The target was a twin-arginine translocation signal domain-containing protein from Oscillospiraceae.

Target sequence: MSYTFSRRAFLKYSAATAVAVAGASLLGGCEYQDPKNPVCKTLPGAIKSDLQVIAGLKSMKIESNSNTCRLEVDIESARANPIRLTTDCFSIAVKDSEGKSRYFSMNYGGVQILNAENLRIEQKKPITLHLAAANFPELQDGDTVLFQYIPIRDNSEYSMIWEITKEVYEEFIANQSTSKN

Starting design, a minibinder: GLRIYFEGREVTKEEAARENKRLNELYLRAAASGKVSEETLERIARLQGTYFMNYVMYLADEIKNQ

Modelled complex:
Amino acid sequence: MSYTFSRRAFLKYSAATAVAVAGASLLGGCEYQDPKNPVCKTLPGAIKSDLQVIAGLKSMKIESNSNTCRLEVDIESARANPIRLTTDCFSIAVKDSEGKSRYFSMNYGGVQILNAENLRIEQKKPITLHLAAANFPELQDGDTVLFQYIPIRDNSEYSMIWEITKEVYEEFIANQSTSKN
Amino acid sequence: GLRIYFEGREVTKEEAARENKRLNELYLRAAASGKVSEETLERIARLQGTYFMNYVMYLADEIKNQ
Repeated sequence: MSYTFSRRAFLKYSAATAVAVAGASLLGGCEYQDPKNPVCKTLPGAIKSDLQVIAGLKSMKIESNSNTCRLEVDIESARANPIRLTTDCFSIAVKDSEGKSRYFSMNYGGVQILNAENLRIEQKKPITLHLAAANFPELQDGDTVLFQYIPIRDNSEYSMIWEITKEVYEEFIANQSTSKN
Repeated sequence: GLRIYFEGREVTKEEAARENKRLNELYLRAAASGKVSEETLERIARLQGTYFMNYVMYLADEIKNQ
């Protein structure tokens, strides 16, 4: 069991204080046109990084009965050296219509990897990850969810960012519930 | 299947989810009131963290067994 949630970290990063830190982390990347920080606005949707990594956000579900956001992410690497997966490679935030941060996963122990038995991505061996984030809020009109993946920790200036508006999220959920008639 | 115990009592997946949500909401109200000590807020947060990790363990187990 990986130590990705800490009561001490949870207390240390209160929502008000950690929102300022979270904003810098997720908003410190360039706008979606930055080749180092490519942005995807679709769900499902995929990003190909300049670091030879492809990641696809396949699904997102906000579970109000547990205040948990669950995600499924496909990752494939063309890199010769294996990519190490750690929980601090992922983060998720919510910003309102004015760009103010309403949520940052690192304030609540970070994003948990539910099925990371080996925690490595070998060259040309894609994996599907199941992720969970605690204390996730209900979305308000004008909110945008920002999901971030940093494939190489030593090269953290490169990231992949999904910017999913409430409308895009709700459309995805509606399609899930009607897909089988 | 997976059984999780906290303070000698079994905690089900449903209880973990419910208690995590309840304690998160309690913490937010208590913090916003300005009338609750930091010590009490810390205790609420620690208890909530325990229930969330129990919930995560159930989710992880479910994924493993699919």

All structures and effects were computed, not measured, with each outcome drawn from a comparison of predicted interfaces.

## Step 1: V56→Q + M57→R

Relative to the starting design, V56→Q + M57→R was likely detrimental to binding. In the binder's second helix, V56 had packed against target Q112, while M57 had no steady partner. The variant could not be placed on the target with confidence. Two longer, polar side chains may have suited this surface poorly, but their effects could not be separated.

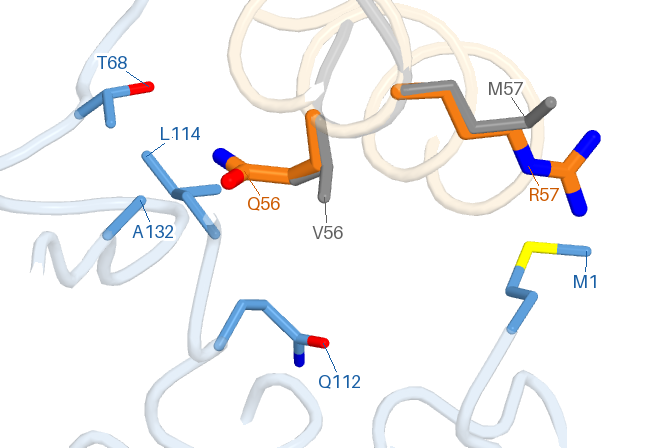
V56→Q + M57→R laid onto the earlier pose near target Q112 and L114, with old side chains gray, new ones orange and target residues blue. The close-ups each come from a single predicted structure, whose polar contacts are dashed; the description keeps to bonds found in a majority of the models.

## Step 2: L59→F + K64→A

L59→F + K64→A appeared harmful to predicted binding. Binder L59, in the second helix, had rested against target R70 and L114, whereas K64 made no lasting contact. No reliable pose emerged. The leucine was the likelier source of trouble, since a rigid ring needs a differently shaped space, though this pair alone could not show that.

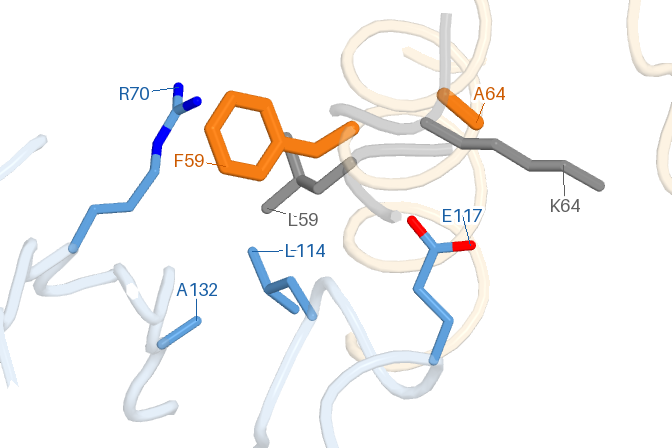
L59→F + K64→A with target R70, L114, E117 and A132.

## Step 3: E25→N

E25→N likely disfavored complex formation. Binder E25, in the first helix, had only grazed target N67, yet shortening it and removing its charge left the docking uncertain. So faint a contact did not explain the loss.

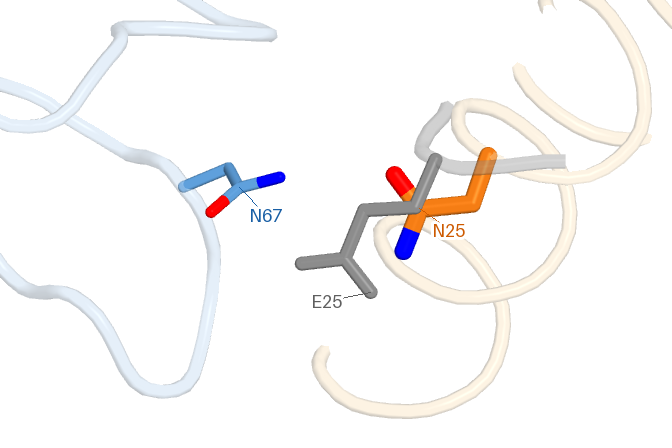
E25→N beside target N67.

## Step 4: G49→L + M53→L

In summary, G49→L + M53→L was a predicted setback. In the binder's second helix, G49 had no steady contact and M53 just brushed target Q112. The variant found no dependable pose. Leucine adds considerable bulk in place of glycine and is less adaptable than methionine, so either mutation might have crowded the interface.

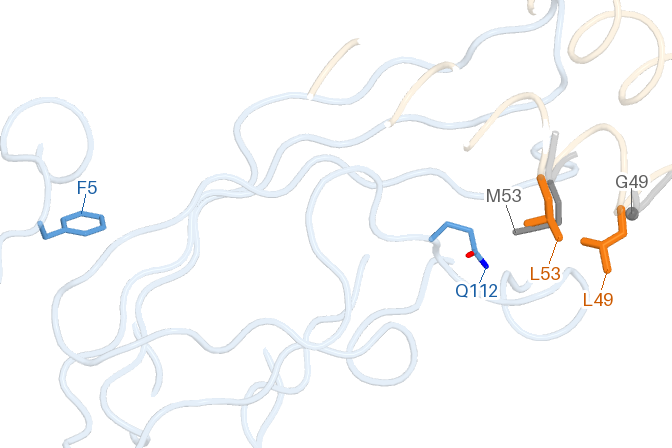
G49→L + M53→L with target F5 and Q112.

## Step 5: L41→F + L59→G

Against the current lead, still the starting design, L41→F + L59→G was likely unfavorable for binding. Binder L41 had no regular target partner, but glycine at 59 removed the side chain that met target R70 and L114, and the pose became unclear. Glycine also tends to loosen helices. Either effect was plausible, although F41 could have contributed.

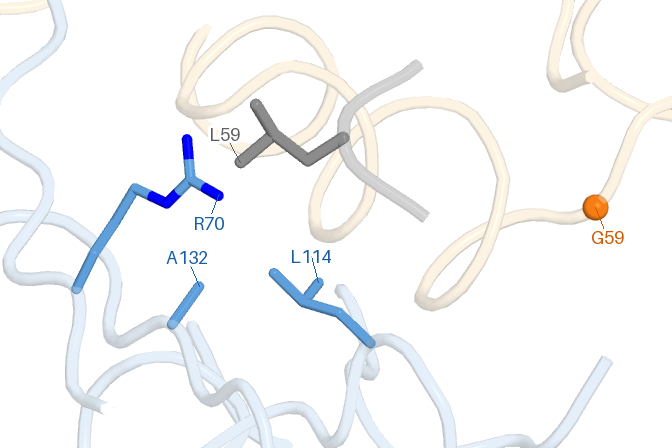
L59→G laid onto the earlier pose, with target R70, L114 and A132.

## Step 6: I63→N

I63→N appeared detrimental to binding in the prediction. Near the end of the binder's second helix, I63 had packed against target N115 and H130. With asparagine, no convincing arrangement remained. This suggested that the site valued isoleucine's nonpolar bulk, even though those target residues were polar.

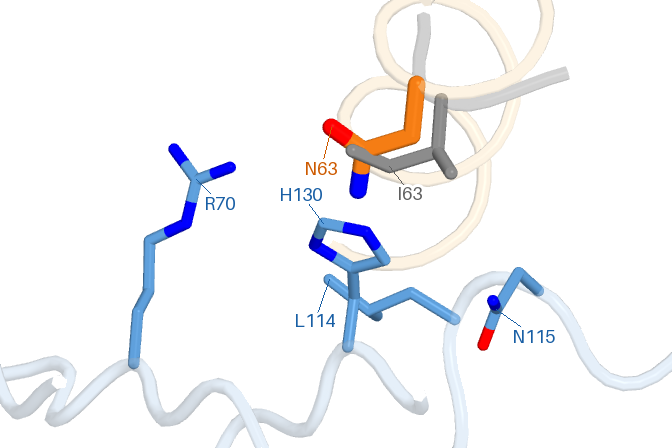
I63→N among target R70, L114, N115 and H130.

## Step 7: L59→F

L59→F alone likely worked against complex formation. The binder again lacked a trustworthy pose, so K64→A had not been needed for the loss in step 2. Phenylalanine is hydrophobic like leucine, which implied that shape mattered in the packing against target R70 and L114.

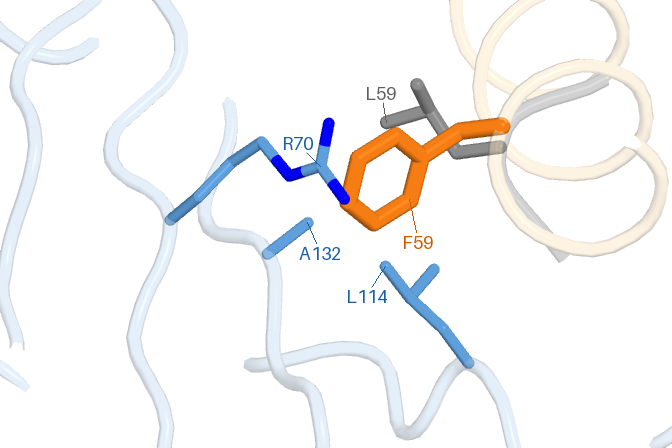
L59→F laid onto the earlier pose, with target R70, L114 and A132.

## Step 8: E25→K + I63→V

E25→K + I63→V amounted to a computed setback. It reversed a binder charge near target N67 and trimmed the side chain lying against target N115 and H130, leaving the placement unresolved. Both positions had already proved sensitive on their own, so neither could take the blame.

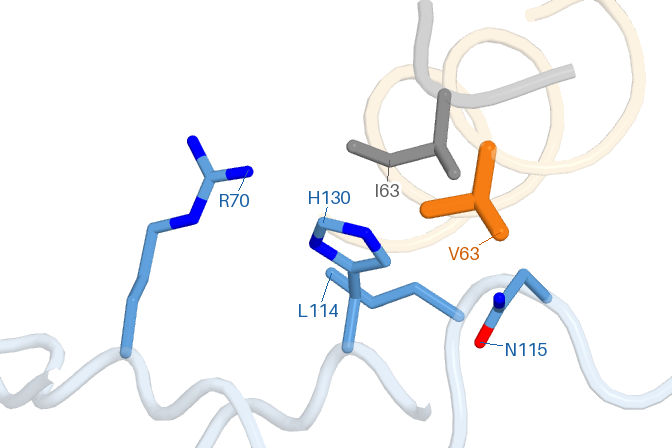
I63→V laid onto the earlier pose, with target R70, L114, N115 and H130.

## Step 9: R18→E

Relative to the current lead, R18→E was likely neutral for binding. Binder R18, in the first helix, had no steady target contact, consistent with a charge reversal mattering little. The variant's pose was uncertain, however, and the starting design was kept.

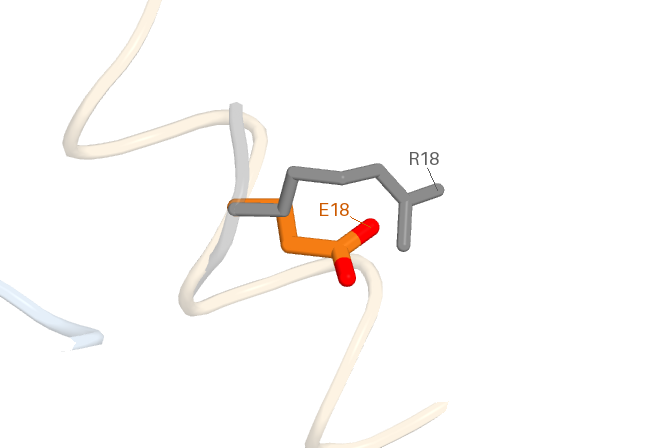
R18→E, with no target residue close enough to draw.

## Step 10: N20→T + R46→H

N20→T + R46→H appeared strongly beneficial to predicted binding. In the binder's first helix, N20 had hydrogen-bonded to the backbone of target S66, whereas T20 only skimmed S66 and N135. In the second helix, R46 had lacked a steady partner, but H46 packed against target T4 and hydrogen-bonded to it. The pose shifted, and binder M53 met target Y3.

Engaging the target's N-terminal strand may have outweighed the lost hydrogen bond, though neither mutation was isolated. Both were carried into the new lead.

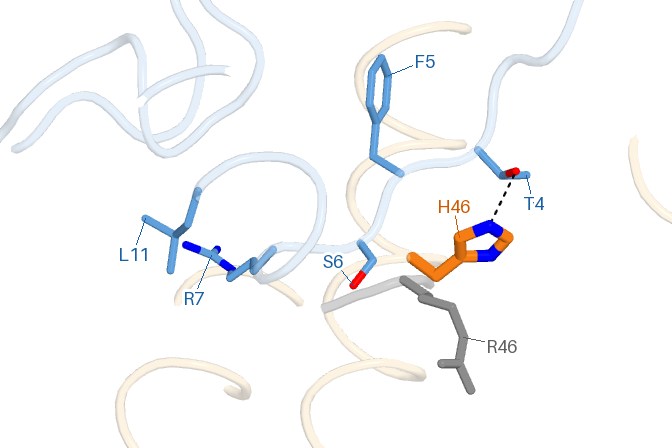
R46→H with target T4, F5, S6, R7 and L11.

## Step 11: A45→K + Q48→N

A45→K + Q48→N likely favored complex formation. In the binder's second helix, A45 had packed on target R7, while K45 lightly touched target N107. The shorter N48 preserved the hydrogen bond that Q48 had made to target N135. As the pose moved, binder F52 gained packing on target A132, and binder M53 left target Y3.

A shorter amide may have let the helix settle differently, but the credit belonged to the pair. Both mutations joined the current lead.

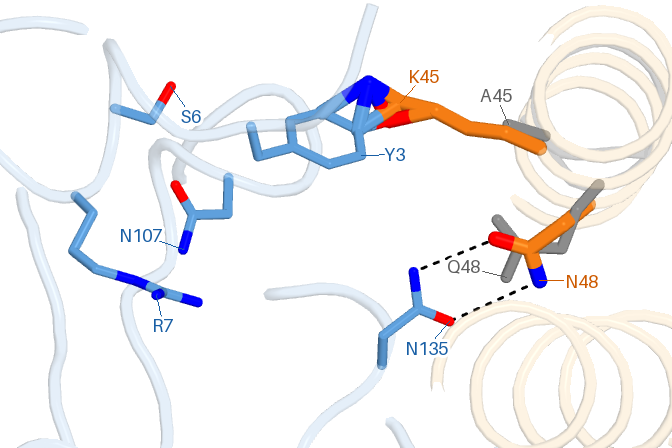
A45→K + Q48→N with target Y3, S6, R7, N107 and N135.

## Step 12: L28→Q

The verdict on L28→Q was a large predicted setback. Binder L28, in the first helix, had made only glancing contact with target Y108, yet the glutamine variant had no credible pose. That contact hardly accounted for the size of the loss. Leucine may also have supported the binder's own fold.

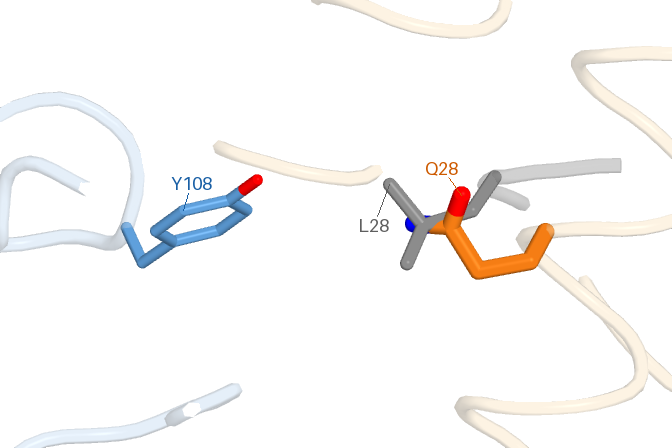
L28→Q laid onto the earlier pose beside target Y108.

## Step 13: R18→K + K21→H

Compared with the current lead, R18→K + K21→H was likely very damaging to binding. Binder R18 now just reached target N65. Binder K21, also in the first helix, hydrogen-bonded to the backbone of target S64 and lay along N65, S66 and N67. The variant could not be docked reliably.

Histidine lacks lysine's reach and is usually uncharged, so it probably served this loop poorly. The earlier tolerance at 18 also pointed toward 21, without proving it.

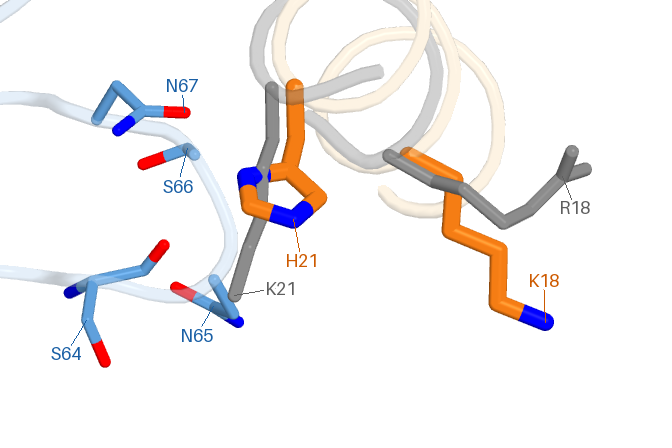
R18→K + K21→H with target S64, N65, S66 and N67.

## Step 14: T50→I

T50→I appeared beneficial to modelled binding. Binder T50, in the second helix, had no steady contact, but I50 packed against target F5, R7 and F10. Replacing a hydroxyl with hydrocarbon plausibly suited the aromatic rings and the nonpolar stem of arginine.

The pose shifted too. The backbone of binder R3 hydrogen-bonded to those of target M1 and Y3, and that of binder Y5 to target Y3, pairing the two proteins' strands. One helical mutation thus brought contacts elsewhere, and it was kept in the current lead.

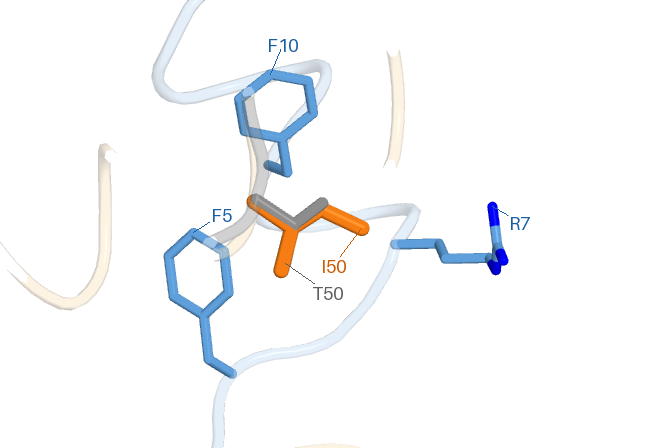
T50→I with target F5, R7 and F10, the old binder laid onto the new pose.

## Step 15: H46→R

H46→R likely left complex formation about unchanged. Binder H46 by now packed on target R7 and F10, while the restored arginine put a positive charge near R7. That potential repulsion had little apparent cost, perhaps because both side chains were flexible. Histidine was retained, but seemed dispensable in this pose.

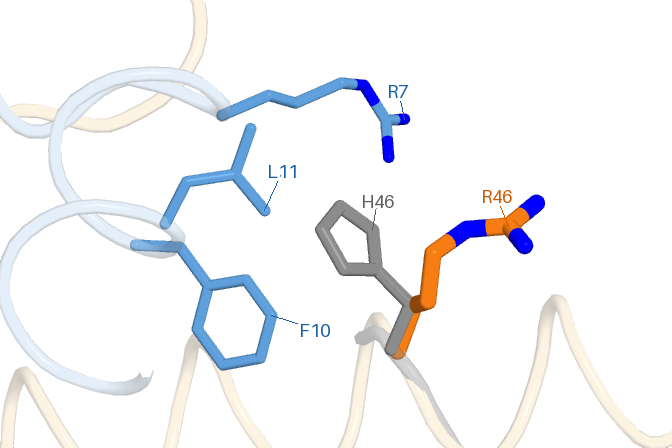
H46→R with target R7, F10 and L11.

## Step 16: E7→V + N48→H

Overall, E7→V + N48→H was a major computed setback. E7, in a binder loop, had formed a salt bridge with target R7, whereas V7 scarcely touched target S2. Binder H48 kept the hydrogen bond to target N135 and added packing there. The backbone bonds from binder R3 and Y5 to the target's strand disappeared.

The salt bridge may have held the strands together, although the bulkier H48 could also have disturbed the pose.

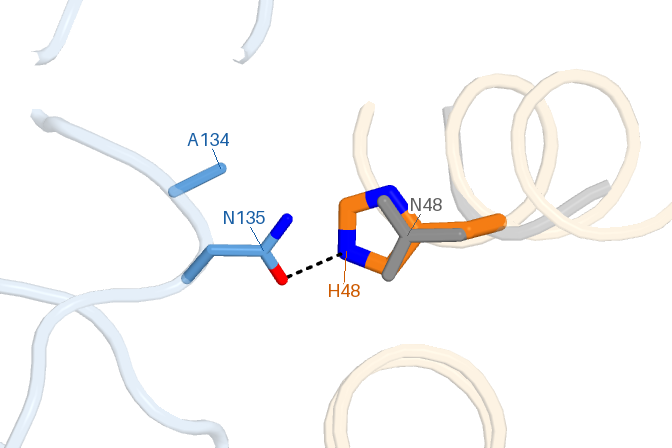
N48→H with target A134 and N135, the old binder laid onto the new pose.

## Step 17: A31→V

Relative to the current lead, A31→V was likely neutral for binding. Neither residue at this position in the binder's first helix made steady contact with the target, so the added bulk had no evident partner. The mutation was not kept.

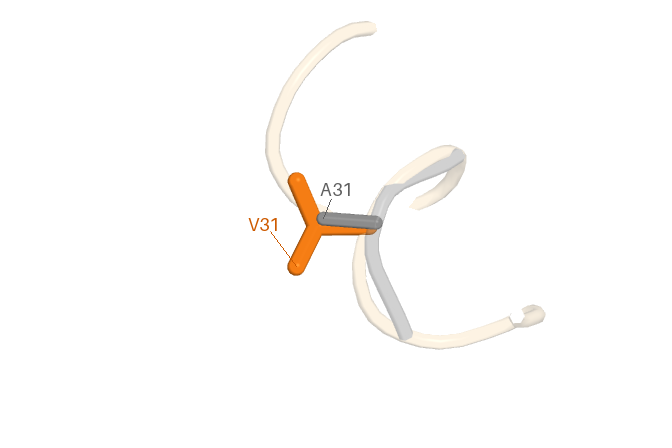
A31→V, with no target residue near enough to show.

## What the predictions favored

The best design came from step 14 and carried N20→T + A45→K + R46→H + Q48→N + T50→I. It had a confidently modelled interface and far better predicted binding than the start.

Final sequence: GLRIYFEGREVTKEEAARETKRLNELYLRAAASGKVSEETLERIKHLNGIYFMNYVMYLADEIKNQ

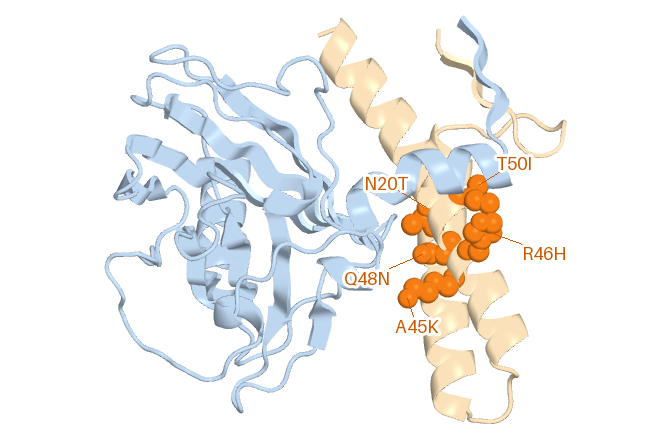
The whole final complex, with the target pale blue, the binder pale orange and side chains that differ from the start as orange spheres.

The predictions favored a nonpolar face on the binder's second helix. I50, M53 and M57 covered the target's aromatic patch of Y3, F5, F10 and Y13, with isoleucine at 50 the best-supported gain. Binder F52 packed on target T68, Q112 and A132 to A134, while binder V56, L59, A60 and I63 gathered around target L114.

Polar contacts completed the favored interface. The backbones of binder R3 and Y5 paired with the target's N-terminal strand, beside an acidic binder residue at 7 that met target R7. A long lysine at binder 21 reached the backbone of target S64. Binder N24, K45, N48 and Y55 hydrogen-bonded to target N67, the N107 backbone, N135 and E63, respectively. Binder positions 18, 31 and 46 tolerated the single substitutions tried.

The predictions argued against phenylalanine at binder 59, asparagine at 25 or 63, and glutamine at 28. On the weaker evidence of paired mutations, they also discouraged removing the acid at 7, replacing lysine at 21, placing leucines at 49 and 53, making 56 and 57 polar, or shrinking 59 or 63.